# Tuning a nanobody against a DUF465 protein

The target is a DUF465 domain-containing protein from Pseudomonadota.

Target sequence: MKQLLKALRARHALVANKIDDEQRRPQPDGFRVRSLKKIKLRLKEQIAFLERSETTRTTPATDRFRPFGRQLSTIR

Starting nanobody, numbered sequentially along the chain: QLQLVESGGGLVQAGGSLRLSCTASGSVQNMGWFRQGPGKEREFVAYIFVIDGETYYADSVKGRFTISRDNAKNTLYLQMNSLKSEDTAVYYCAAWEAPSRPELVWGKGTRVTVSS

Folding the sequences together gives this model.
């Protein structure tokens, strides 16, 4: 889970940089900026959800993790 | 409700190759592979963003594993080459459903065992 947050944060930063780069061009593409901002917002929401899950998991292994003792058990 | 079904796990000798698949029952925004080895926490393996195909890899698998996606089949792949005993784990597919939902959805997992 922590490594997923790292990947999402890296993507969010990349998208933020692309927005800044486009806005500094002589004739920015407003559709591209709007599309990138939607992607950035979705990433922010996903990151926030995972961060809230990390915060409420002060004992994370006891409630949300099923030790793999059986190979085929479903996780939903 | 989004469902993810993994397949392709099995027993393989070190140095060998396997290809994992994960088919999603609906639209997804992002997909990835995670794994959990014996007595270890679930760890990130590889991730792909559906809209532009940008990929991310854990350092331990870079150069050996390749994540890819067939958008027409709504299927995620993990090509695993040069397998090592430390790659032994249950491999899980994970995804975010579209339209955007805050919850990450997990598959049931597929077991990969690498013997020396």

Every structure and every shift in binding described here is a prediction, not a measurement.

## 1. F49E+W96Y

The starting design serves as the first reference. Its Phe49 rests on the target's Leu8, Arg11 and Leu43, while its Trp96 lies against target Leu4, Leu8, Gln46 and Leu50. With glutamate and tyrosine in their places, the variant ranks worse.

No reliable binding pose emerges. Putting a charge among leucines is a plausible cost, though either change could be responsible.

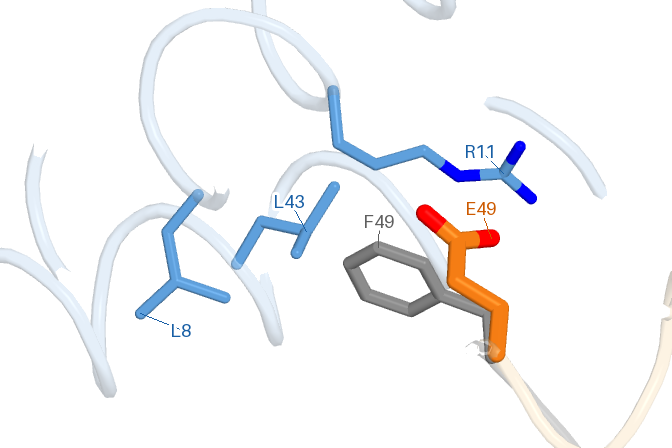
F49E overlaid on the reference pose, with the old side chain in gray, the new one in orange, and target Leu8, Arg11 and Leu43 in blue. Dashes in these pictures mark polar contacts in a single prediction; the discussion ignores those that don't recur across predictions.

## 2. F49D+Y56R+P102M

Binder Phe49 now becomes aspartate. Also replaced are the binder's Tyr56, which sits on target Ala7, and its Pro102, which grazes the target's own Phe49. Predicted affinity is lower.

The binder again cannot be placed with confidence. Aspartate probably suits the leucines poorly, and the new arginine may be repelled by target Arg11.

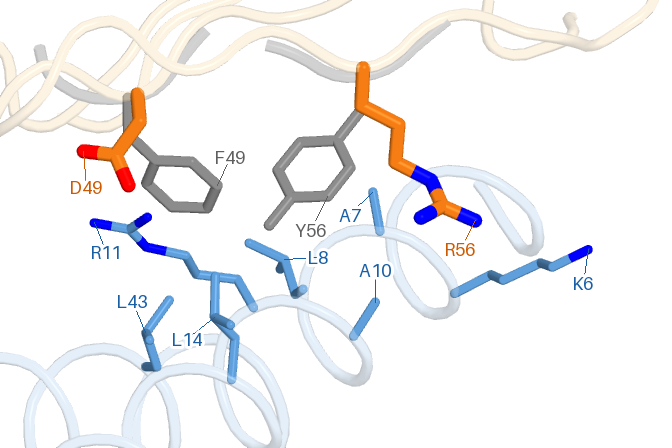
F49D and Y56R overlaid on the reference pose, near target Ala7, Leu8, Arg11 and Leu43.

## 3. Y56D+W96I+P102M

This variant repeats P102M and replaces two binder rings: Tyr56, over target Ala7, and Trp96, against the target's leucines and Gln46. It ranks worse.

The pose is too uncertain to interpret, but trading both rings for smaller side chains likely leaves nonpolar surface uncovered.

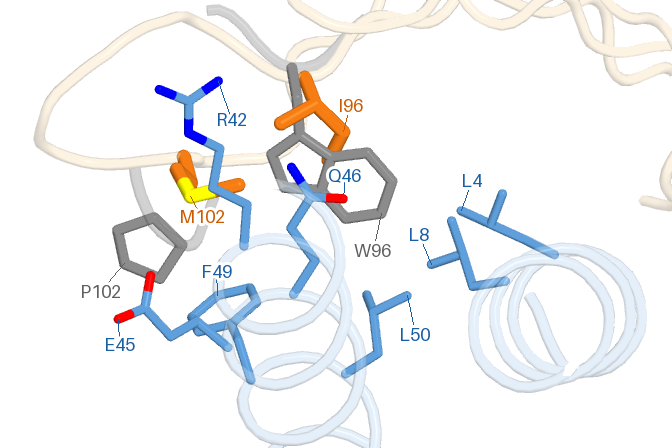
W96I and P102M overlaid on the reference pose, with target Leu4, Leu8, Gln46, Phe49 and Leu50.

## 4. Q29E+W96F+E103R

Binder Gln29 leans on target Arg42 and hydrogen-bonds to target Gln46. Binder Trp96 covers the leucine patch, and binder Glu103 touches target Phe49. Changing all three gives a far higher predicted affinity, and this variant becomes the reference.

The new Glu29 keeps the hydrogen bond and forms a salt bridge with target Arg42. Binder Phe96 settles on target Gln46, Phe49 and Leu50, while binder Arg103 makes little contact. Nearby, the backbone of binder Ser100 bonds to target Arg42, and binder Pro102 meets target Glu45 and Gln46. Charge pairing and a smaller ring may seat the binder more closely on this helix, though their effects cannot be separated.

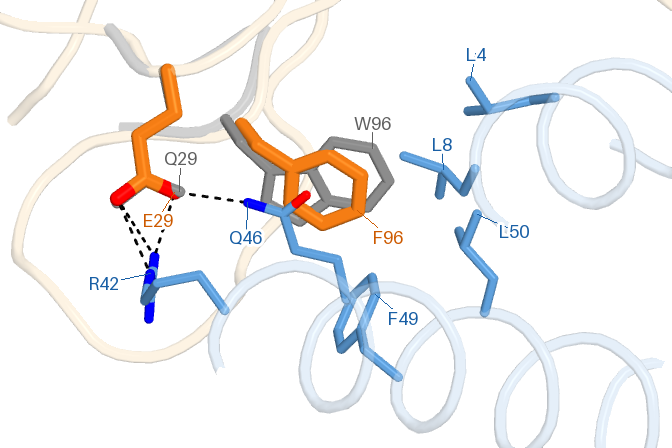
W96F and Q29E with target Arg42, Gln46, Phe49 and Leu50, the old binder overlaid on the new pose.

## 5. F49Y+P99T

A hydroxyl is added to binder Phe49, which contacts target Leu8, Arg11 and Leu43. Binder Pro99, just brushing target Arg42, becomes threonine. The pair ranks worse than the reference.

Although the backbone of the new Thr99 bonds to target Arg42, the tyrosine leaves target Leu8 and Arg11 to lie on Ile39 and Leu43. The polar hydroxyl may fit awkwardly in this largely nonpolar site.

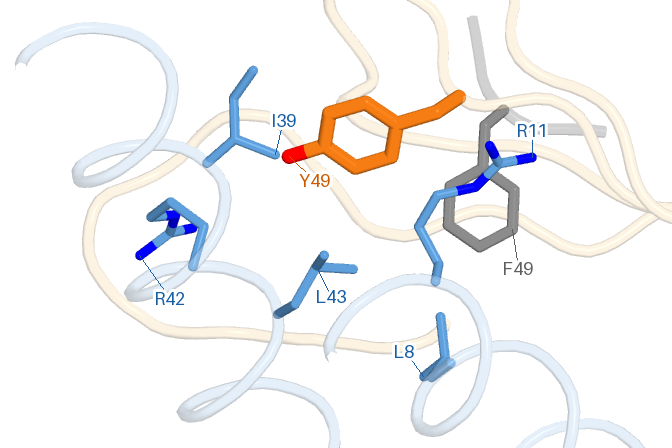
F49Y among target Leu8, Arg11, Ile39 and Leu43.

## 6. E29K+Y56F+S100R

Binder Glu29 and Ser100 both hold target Arg42, by a salt bridge and a backbone hydrogen bond respectively, and binder Tyr56 covers target Ala7. With the first two made positive and the third stripped of its hydroxyl, predicted affinity is lower.

The new Lys29 sits near the like charge of target Arg42, and binder Arg100 finds no lasting partner. The pose moves: binder Phe56 spreads onto target Leu8 and Arg11 as binder Phe49 loses them. Charge repulsion is a likely contributor.

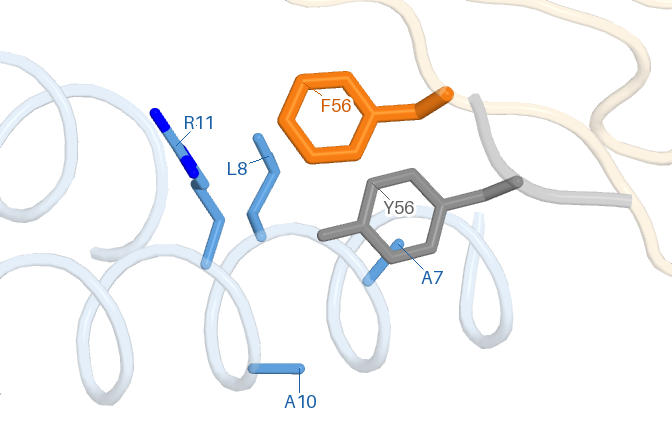
Y56F beside target Ala7, Leu8, Ala10 and Arg11.

## 7. Y47F+F49E+R101T

Glutamate again replaces binder Phe49 in its leucine-lined site. This time binder Tyr47, on target Leu4, changes too, as does binder Arg101, which skims target Arg42 and Arg76. The result ranks worse.

In a shifted pose, binder Phe47 still reaches target Leu4, binder Thr101 has no stable contact, and binder Glu49 pairs with target Arg11. That salt bridge apparently cannot make up for the lost ring.

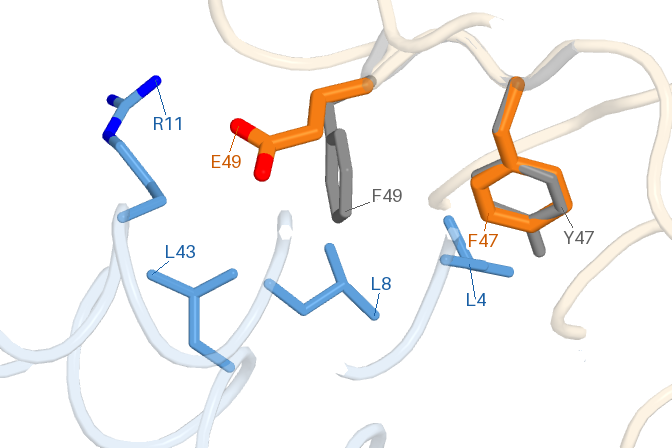
F49E and Y47F with target Leu4, Leu8, Arg11 and Leu43, the old binder overlaid on the new pose.

## 8. Y47N+L104I

Binder Tyr47 and Leu104 touch the start of the target chain, at Leu4 and Met1 respectively. Swapping in asparagine and isoleucine lowers predicted affinity.

Both contacts survive, and the isoleucine also reaches target Phe49, but binder Glu54 loses its salt bridge to target Arg11. That loss may matter, and a small polar asparagine is probably a poorer cover for leucine than a ring.

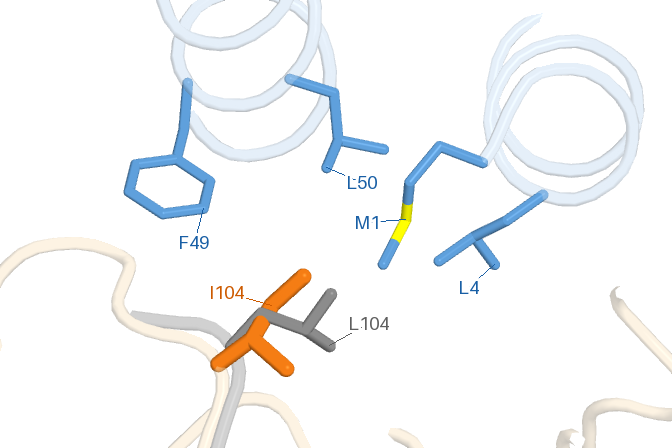
L104I with target Met1, Leu4, Phe49 and Leu50.

## 9. E29D+P99Y

Binder Glu29, the partner of target Arg42 and Gln46, is shortened by one carbon. Binder Pro99, at the fringe of that arginine, becomes tyrosine. The variant ranks better and takes over as the reference.

The new Asp29 keeps both the salt bridge and the hydrogen bond, while the tyrosine hardly engages the target. The backbone of binder Glu97 gains a hydrogen bond to target Arg42. Either the shorter acid or a loop freed from proline could help the backbone approach it.

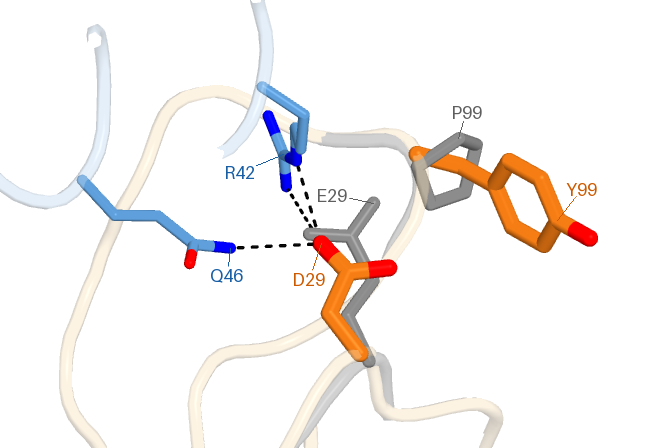
E29D and P99Y next to target Arg42 and Gln46.

## 10. N30D+E54Q+P102L

Binder Asn30 hydrogen-bonds to target Gln46, binder Glu54 lightly contacts target Arg11 and Leu14, and binder Pro102 nestles against target Glu45, Gln46 and Phe49. Once they are replaced, predicted affinity is far lower.

The new Asp30 still bonds to target Gln46, but binder Asp29 no longer does. The glutamine makes no consistent contact, and the leucine retains only target Phe49. Binder Phe49 and Phe96 also lose target Leu8 and Leu50 respectively, suggesting a looser fit across the interface.

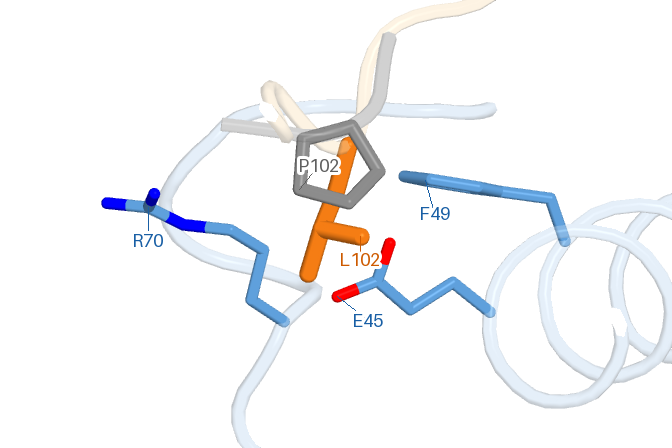
P102L with target Glu45, Phe49 and Arg70, the old binder overlaid on the new pose.

## 11. D29E+F49Y+D52I

Binder Asp52, which forms salt bridges with target Arg11 and Lys18, becomes isoleucine. Alongside it, binder Asp29 returns to glutamate beside target Arg42, and binder Phe49 becomes tyrosine among the leucines. This combination ranks far worse.

The glutamate preserves its polar contacts, and this time the tyrosine stays on target Leu8, Arg11 and Leu43 and bonds to the backbone of target Ala7. The isoleucine merely rests on target Arg11, and binder Ile51 loses target Ile39. The missing salt bridges are the likeliest cost, although D52I is not tested alone.

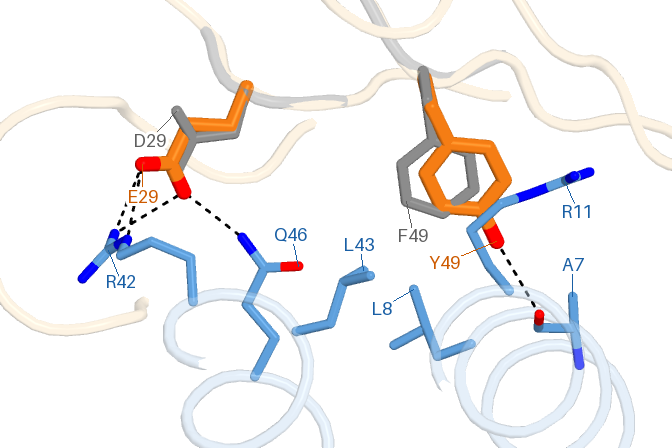
F49Y and D29E with target Ala7, Leu8, Arg11, Arg42 and Gln46, the old binder overlaid on the new pose.

## 12. M31S+I51A+R101G

Three binder side chains shrink: Met31, which has no stable target contact; Ile51, which lies on target Ile39; and Arg101, which grazes target Arg42. Predicted affinity comes out lower.

The alanine falls short of target Ile39, and binder Asp29 loses its salt bridge. Lost nonpolar contact probably contributes, while the serine and glycine may unsettle their loops.

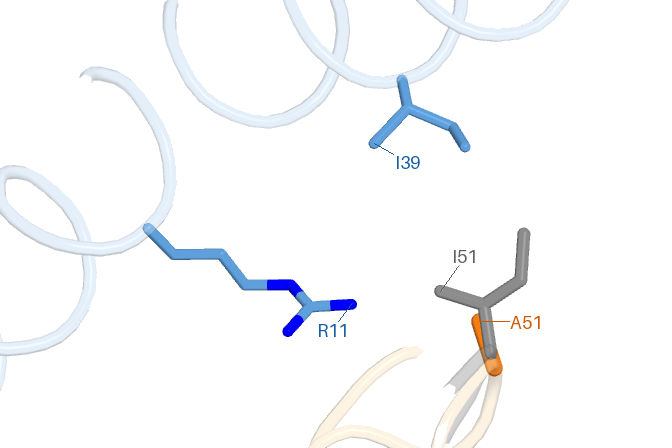
I51A near target Arg11 and Ile39.

## 13. P102I+L104H

Isoleucine replaces binder Pro102 against target Glu45, Gln46 and Phe49, and histidine replaces binder Leu104 against target Met1 and Leu4. The design ranks worse.

The isoleucine keeps proline's partners and adds target Arg42. The histidine, however, leaves its site for target Phe49, which binder Phe96 stops touching. Uncovering target Met1 and Leu4 may be costly, as may giving up proline's rigidity.

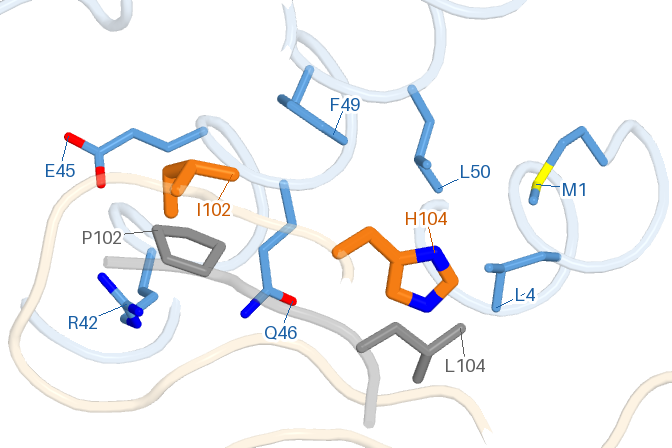
P102I and L104H with target Met1, Leu4, Arg42, Glu45, Gln46 and Phe49.

## 14. F96V+R101Y

Binder Phe96 spans target Gln46, Phe49 and Leu50, whereas binder Arg101 only skims target Arg42. Valine and tyrosine at these positions give a far lower predicted affinity.

The valine reaches only target Gln46. Binder Tyr101 and Arg103 now both meet target Phe49, but they seem unable to stand in for the central ring.

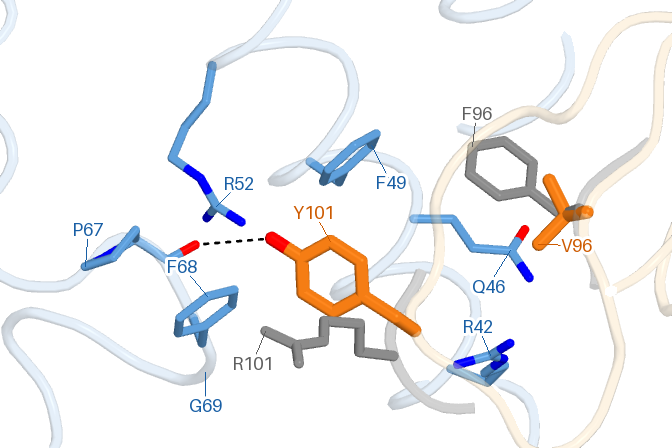
F96V and R101Y near target Arg42, Gln46 and Phe49.

## 15. Y47W+D52E

Two binder residues grow: Tyr47, on target Leu4, and Asp52, paired with target Arg11 and Lys18. Predicted affinity is higher, and both changes are carried into the reference.

The tryptophan stays on target Leu4. The glutamate keeps the salt bridges and also lies along target Lys18, while binder Glu54 gains contact with target Leu14. The longer acid may reach its partners more comfortably, and the broader ring may cover the leucine better.

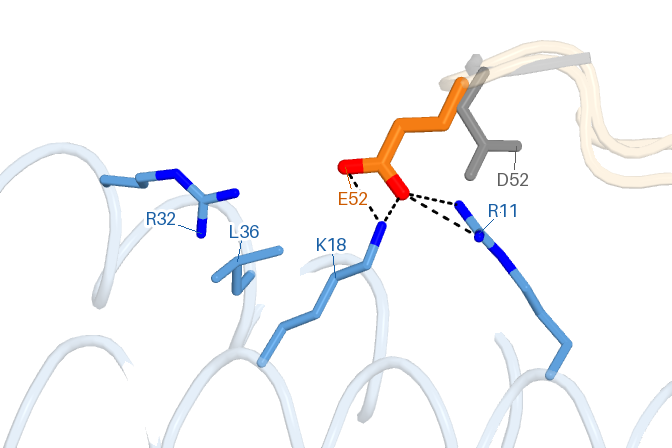
D52E with target Arg11, Lys18, Arg32 and Leu36.

## 16. D29S+I51W+S100D

Binder Asp29 and the backbone of binder Ser100 both engage target Arg42, while binder Ile51 contacts target Ile39. With serine at 29, tryptophan at 51 and aspartate at 100, the variant ranks worse.

The tryptophan spreads over target Arg11, Lys18, Leu36 and Ile39, but binder Glu52 and Glu54 lose their packing against target Lys18 and Leu14. The serine keeps the bond to target Gln46 without the salt bridge, and the new aspartate still binds target Arg42 only through its backbone. The bulkier ring apparently does not repay these losses.

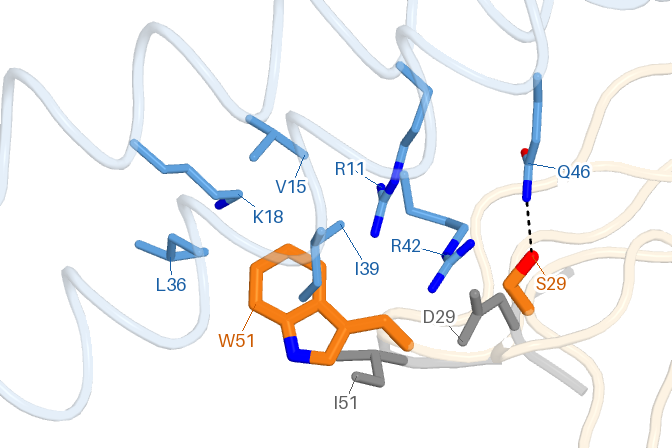
I51W and D29S with target Arg11, Lys18, Leu36, Ile39, Arg42 and Gln46.

## The resulting design

Variant 15 is the best overall and ranks far better than the start, from which it differs by Q29D+Y47W+D52E+W96F+P99Y+E103R. Its interface is predicted with confidence.

Final sequence: QLQLVESGGGLVQAGGSLRLSCTASGSVDNMGWFRQGPGKEREFVAWIFVIEGETYYADSVKGRFTISRDNAKNTLYLQMNSLKSEDTAVYYCAAFEAYSRPRLVWGKGTRVTVSS

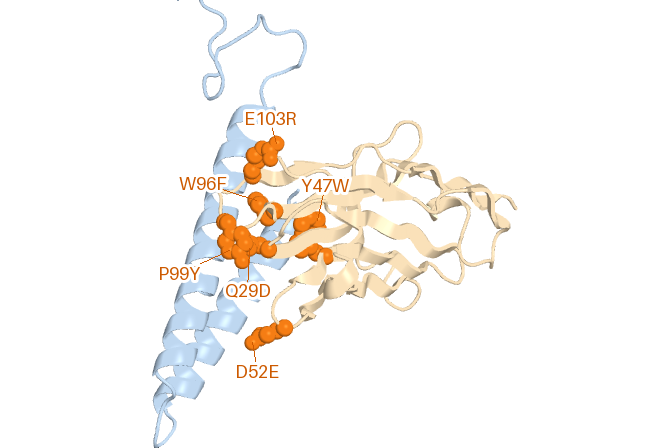
The final complex, with the target in pale blue, the binder in pale orange and the side chains that differ from the start as orange spheres.

## What this target wants from a binder

The predictions favor a nonpolar center flanked by acids, although every variant combines changes, so each preference is an inference. Phenylalanines at binder positions 49 and 96 carry the center, the first on target Leu8, Arg11 and Leu43, the second on target Gln46, Phe49 and Leu50. Around them, binder Trp47 and Leu104 cover the target's N-terminal end, binder Ile51 meets target Ile39, and binder Pro102 fits against the helix at target Glu45.

The acids belong at binder positions 29 and 52, with aspartate favored opposite target Arg42 and glutamate opposite target Arg11 and Lys18. Binder Asp29 and a neutral Asn30 hydrogen-bond to target Gln46, while the binder's backbone at 97 and 100 holds target Arg42.

The predictions argue against a charge or hydroxyl at binder position 49, losing the ring at 96, removing the acid at 29 or 52, greatly resizing 51, and replacing the proline at 102. They also give little reward for a new contact gained at the expense of the central packing or a flanking salt bridge.